Engineer: The target is a putative hypoxanthine phosphoribosyltransferase, with the sequence MEDIELYGRVFAPYITYREIDAAIQRMAEEIRVDMEGKDPLYVVIMNGAFMFASELLSYIGTEHEVAFARYSSYQGTQSTFSLKEVMPVSAPLKGRHVVILEDLIDSGYTMQNVKALYLDEGAVEVRIAAMLTKPKALMCDIKADYVGLEIDNDFIVGHGLDYDDRGRMLRDIYKLKE

The starting minibinder is SENYTPEERRELEIVARIVKIARRNREAFQKYPEVRLFFALLAARRLPSERILRIALRLLREVLEEQ

Modelled complex:
């Protein structure tokens, strides 16, 4: 596997699609066991999680509902992050056991705000499945219930993750060289 | 009838579920290419029969064109 270049920046191979697939198969089994009898709603957080979610749900199966949502977050003038709903979740949440599907938890603020929002909208349970987490980058106390891989605090692309809309279709994950 | 094998009949049930999910998310499906990619990738992984995958992709294209 060789380095790649995006917009003049060089990225080194970091995590193979085979390692990712193995982690996703493990996550799928954990979720299937926990969600037995609950009829969960899977919420895919756009844009980057489409690849992870398609893989995860291929192992879990297609018996349950899937919805999509897109958020952006921005830091206010102080320590407070605000959540902007770019695309509100496409299904009712009241009474549902929700499993959020996220490609990467970095600071954690987006997932903290989304989880709180879904509980306020009447979900009886909100769990988070993250393909990747950066434990050393975490800035709040949100914790994913299902984690594919824990990684270092590097900038990454591939497997749905992009740098300025490039690199998203790479099946392996690459990290920025510096 | 189209004389589907038992495996193809099981796959057709999966097609119905995938298309139903796409229709329930029609606005997102029509607006975001990443949503369309999600469905194409899911179909490719769940539907090993080429004939059945083609049916699924045709039906998903119809969702894109619905008003």
């Amino acid at each position: 596997m060789e380095d790649i270049e995006l917009y003049g920046r060089v990225f080194a191979p970091y995590i193979t699609y085979r390692e990712i697939d193995a982690a996703i198969q493990r996550m799928a089994e954990e979720i299937r066991v926990d969600m037995e009898g609950k009829d969960p709603l899977y919420v895919v957080i756009m844009n980057g999680a489409f690849m992870f979610a398609s893989e995860l749900l291929s192992y879990i199966g297609t018996e349950h509902e899937v919805a999509f949502a897109r958020y952006s977050s921005y830091q206010g003038t102080q320590s407070t992050f605000s959540l902007k709903e770019v695309m509100p979740v496409s299904a009712p949440l009241k009474g549902r056991h929700v499993v959020i599907l996220e490609d990467l938890i970095d600071s954690g603020y987006t997932m903290q705000n989304v989880k709180a929002l879904y509980l306020d909208e009447g979900a009886v349970e909100v769990r988070i499945a993250a393909m990747l987490t950066k434990p050393k980058a975490l800035m709040c106390d949100i914790k994913a219930d299902y984690v594919g891989l824990e990684i270092d605090n590097d900038f990454i692309v591939g497997h749905g993750l992009d740098y300025d809309d490039r690199g998203r279709m790479l099946r392996d994950i690459y990290k920025l060289k510096e | 009838s189209e004389n589907y094998t038992p495996e193809e009949r099981r796959e057709l049930e999966i097609v119905a579920r995938i298309v139903k999910i796409a229709r329930r998310n029609r606005e997102a499906f029509q607006k975001y290419p990443e949503v369309r990619l999600f469905f194409a990738l899911l179909a490719a992984r769940r539907l090993p029969s080429e004939r059945i995958l083609r049916i699924a992709l045709r039906l998903l294209r119809e969702v894109l064109e619905e008003q």

Analyst: Every structure and binding effect discussed here is computed, not measured.

Engineer: What happens with R17→Y, V35→A and L42→M together in the binder?

Analyst: Predicted binding is improved, and this variant becomes the template. In the binder's first helix, R17 contacts only the target's T62. Tyrosine trades the hydrogen bond there for one to the H64 backbone and lies against target T62, E63 and H64. In the second helix, A35 only grazes target M46 and F68, while M42 keeps L57 but loses S58 and T62. Tyrosine's wider contact may explain the gain, though this variant cannot separate the three changes.

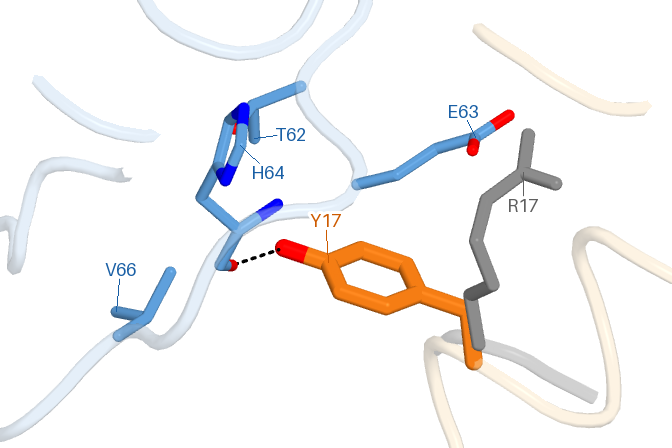
R17→Y beside target T62, E63, H64 and V66, with the old side chain gray, the new one orange and the target's residues blue. Each close-up shows one of several predicted models, with close polar atoms joined by dashes; a bond that most other predictions lack is treated as absent in the text.

Engineer: And Y17→I on that template?

Analyst: That gives a large predicted loss. Isoleucine touches only target T62, giving up E63 and the hydrogen bond to H64. A short, branched side chain with no hydroxyl probably cannot span this loop as tyrosine does.

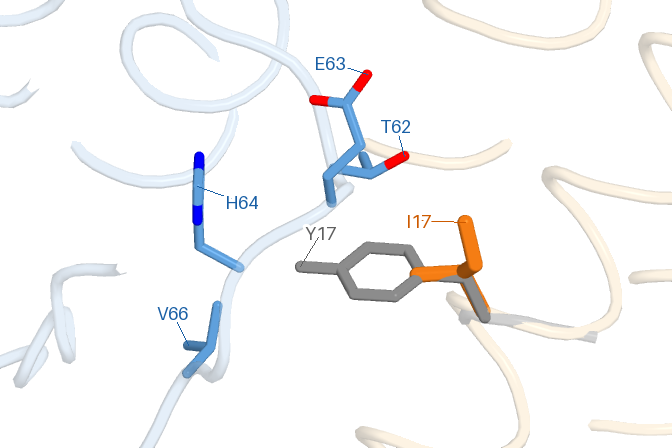
Y17→I near target T62, E63, H64 and V66.

Engineer: What about R45→I, in the second helix?

Analyst: It is predicted to stabilize the complex, so I45 joins the template. Arginine hydrogen-bonds to the target's own Y17 and rests against E55 and S58. Isoleucine loses the bond but keeps the other two contacts. A compact nonpolar group may cover this helical surface at less cost than a flexible, charged one that must shed water.

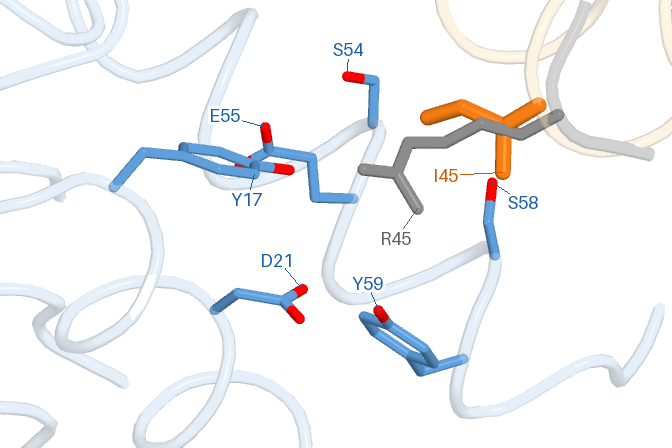
R45→I with target Y17, D21, S54, E55, S58 and Y59.

Engineer: How do E13→L, E34→D and F38→L fare together?

Analyst: The variant ranks far worse, and the binder shifts on the target. In the second helix, F38 nestles among target F50, A53, S54, L57, V66 and F68, whereas leucine meets M46, N47 and F50. Binder E34 forms a salt bridge with target R168, but the shorter aspartate pairs with R70 instead. Position 13, in the first helix, loses a marginal contact with target E63. I suspect the vacated pocket and switched salt bridge, but neither is isolated.

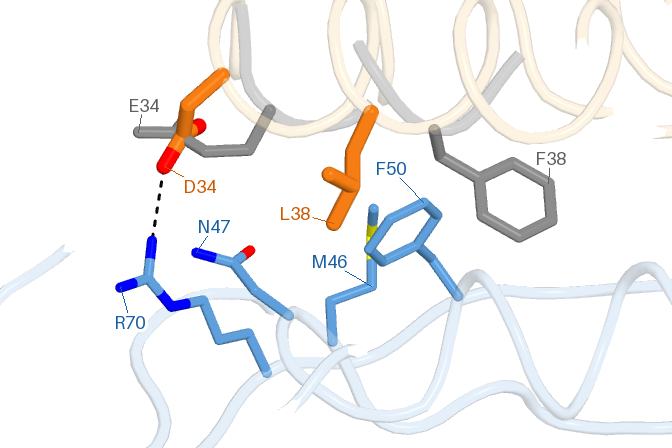
F38→L and E34→D with target M46, N47, F50 and R70, the old binder laid onto the new pose.

Engineer: Suppose only position 17 goes back, with Y17→R.

Analyst: The binder is predicted to bind more weakly. Arginine settles against target T62, without tyrosine's contact with E63 or its bond to the H64 backbone. This single change supports a real contribution from tyrosine to the earlier predicted gain.

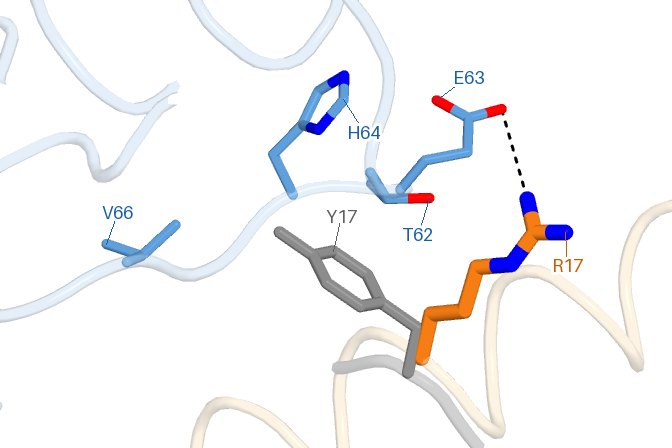
Y17→R beside target T62, E63, H64 and V66.

Engineer: What does F39→L do in the second helix?

Analyst: Predicted binding is essentially unchanged, and the template keeps F39. Its ring touches target F68, while leucine makes no lasting contact. That interaction seems dispensable, perhaps because other binder residues also cover F68.

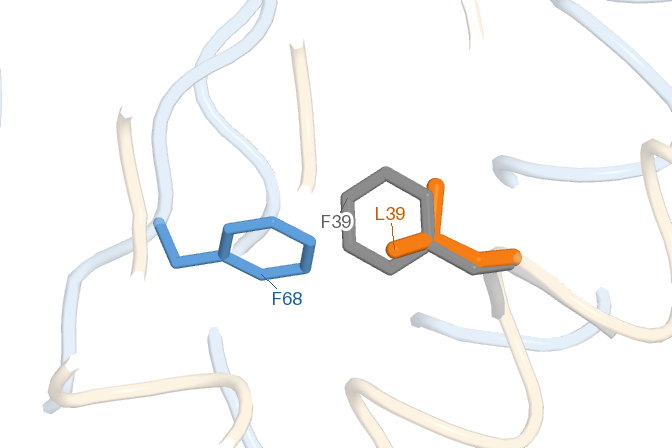
F39→L next to target F68.

Engineer: And E13→A with Y17→N?

Analyst: The pair brings a predicted loss. Alanine gives up only a glancing contact with target E63. Asparagine hardly reaches E63 and makes no bond to H64, so a polar group alone seems insufficient at 17. That is the likelier cause, although both changed at once.

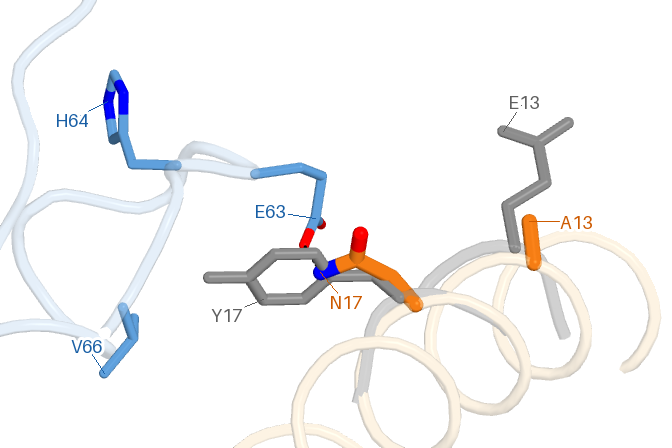
Y17→N and E13→A with target E63, H64 and V66.

Engineer: What if A35→V and M42→L restore those two starting residues?

Analyst: This ranks better and becomes the template, with Y17 and I45 retained. Alanine touches only target F68, while valine's extra methyl groups also reach M46, plausibly filling the nonpolar space between them. At 42, methionine's contact with target L57 gives way to leucine's with S58. Either change could contribute, and the original swaps at these positions may have been passengers alongside tyrosine.

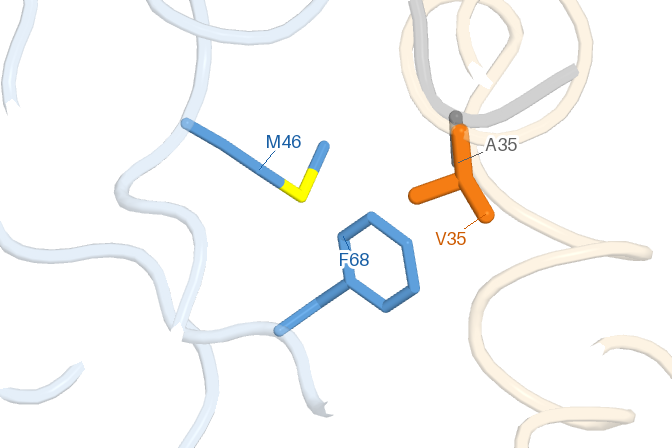
A35→V with target M46 and F68.

Engineer: How about Y17→H with F38→Y?

Analyst: Predicted binding is reduced. Histidine still lies against target E63 but lacks the bond to H64. Tyrosine at 38 keeps most of phenylalanine's neighbors, losing target V66. Both positions remain aromatic, yet each gives something up, so the blame cannot be assigned.

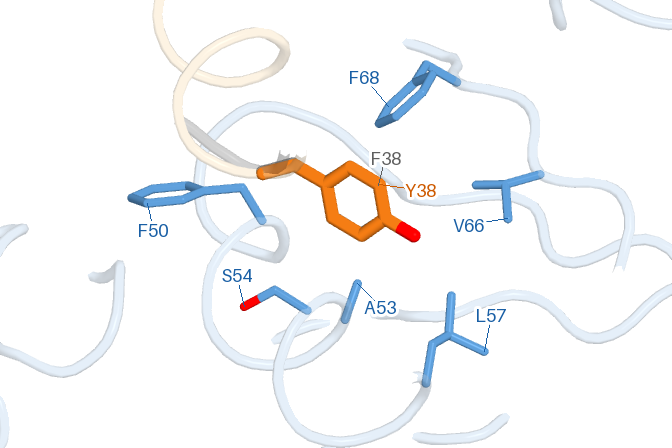
F38→Y among target F50, A53, S54, L57, V66 and F68.

Engineer: What comes of R46→T, in the second helix?

Analyst: It ranks about the same, so R46 stays. Both side chains touch target S58, suggesting that arginine's length and charge add little here.

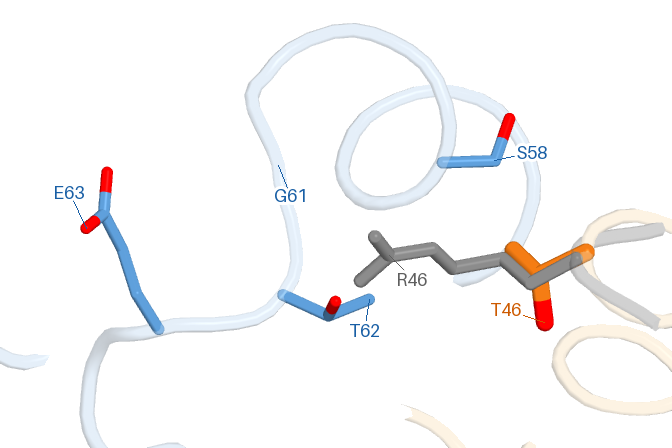
R46→T near target S58, G61, T62 and E63.

Engineer: And Y32→D together with L37→M?

Analyst: They are predicted to destabilize the complex greatly, and the binder moves. Y32, in the loop between the first two helices, covers target M46 and M87. Aspartate abandons both for a salt bridge with R70. In the second helix, M37 retains target F50 but loses leucine's contact with M169. The salt bridge between binder R24 and target E65 also disappears. The new charge pair apparently cannot repay these losses, though the share of each change is unknown.

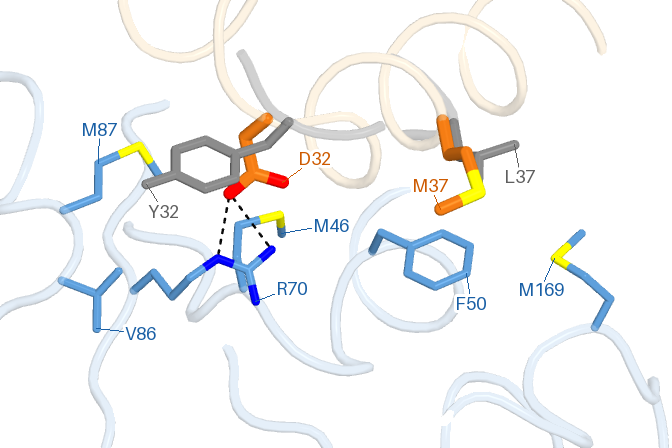
Y32→D and L37→M with target M46, F50, R70, V86, M87 and M169.

Engineer: What about A28→V, in the first helix?

Analyst: The result is a predicted loss. Alanine touches target M87, and valine touches both M87 and F68, so the contacts don't explain it. Crowding or valine's lower preference for helices is possible.

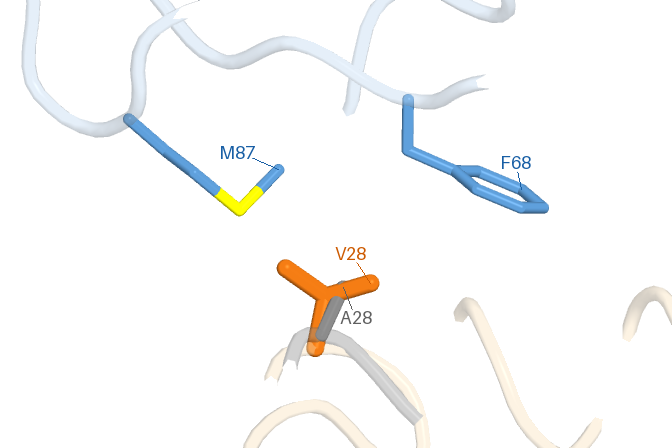
A28→V beside target F68 and M87.

Engineer: How does F38→Y do alone?

Analyst: It ranks worse. The ring stays in the pocket but again loses target V66, as does binder I21. The added hydroxyl probably fits poorly in these largely nonpolar surroundings, which could also account for some of the loss when it accompanied H17.

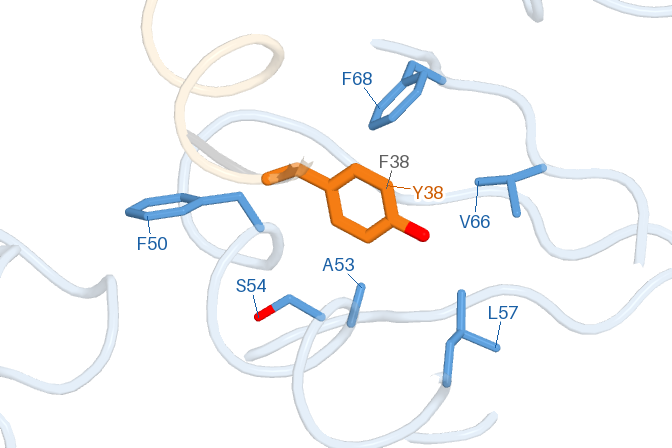
F38→Y with target F50, A53, S54, L57, V66 and F68.

Engineer: What of E34→D, L37→Q and F38→W?

Analyst: That variant is predicted to bind much more weakly. Aspartate again swaps target R168 for R70, and glutamine loses leucine's contacts with F50 and M169. Tryptophan lies against target M46, N47, F50 and R168 and hydrogen-bonds to N47, but leaves the rest of phenylalanine's pocket. It may be too bulky to enter, though any of the three changes could matter.

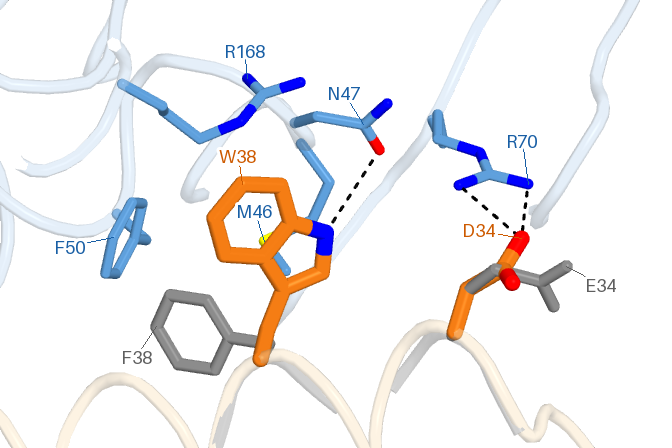
F38→W and E34→D with target M46, N47, F50, R70 and R168, the old binder laid onto the new pose.

Engineer: And E13→Q with F38→L?

Analyst: A large predicted loss follows. Neither residue at 13 holds a contact with the target, which points toward position 38 without proving it. Leucine touches target V44, F50 and F68 but loses A53, S54, L57 and V66, probably underfilling the pocket. Binder E34 also loses its salt bridge with target R168.

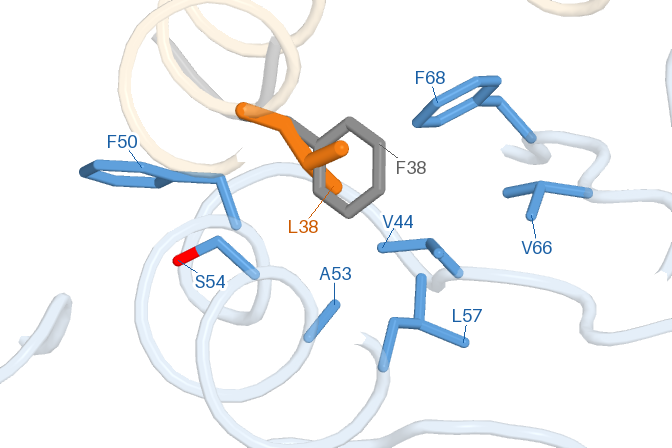
F38→L among target V44, F50, A53, S54, L57, V66 and F68.

Engineer: Which design comes out best overall?

Analyst: The template with V35 and L42 restored. It ranks far better than the start, has a confidently predicted interface, and differs only by R17→Y and R45→I. Its sequence is SENYTPEERRELEIVAYIVKIARRNREAFQKYPEVRLFFALLAAIRLPSERILRIALRLLREVLEEQ

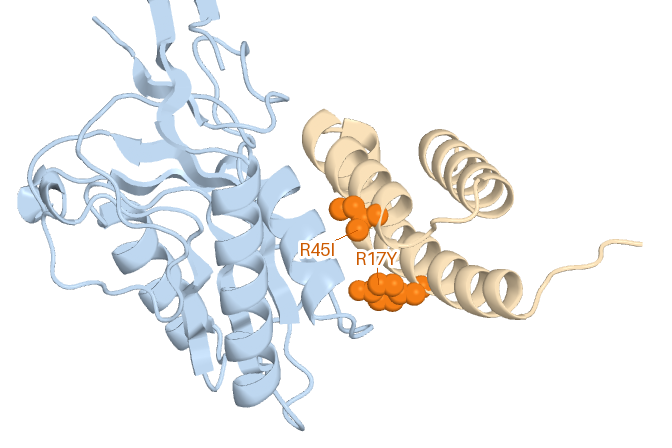
The final complex, with the target pale blue, the binder pale orange and the side chains that differ from the start as orange spheres.

Engineer: So what does this target want from a binder?

Analyst: The predictions favor phenylalanine at binder position 38, filling the pocket around target F50, L57, V66 and F68. They favor tyrosine at 17 to reach target E63 and the H64 backbone, compact nonpolar isoleucine at 45, and small alanine at 28.

With less certainty, since they were only changed in groups, they favor V35 with L42, Y32 and L37 against the target's methionines, and E34 paired with target R168. Binder I21, R24, N25 and L41 also line the interface but are untested, while 39 and 46 tolerate the replacements tried.

The predictions argue against resizing the side chain at 38 or adding a hydroxyl to it, giving up tyrosine's hydrogen bond at 17, and placing aspartate at 32 or 34, where pairing with target R70 appears only in variants that rank far worse.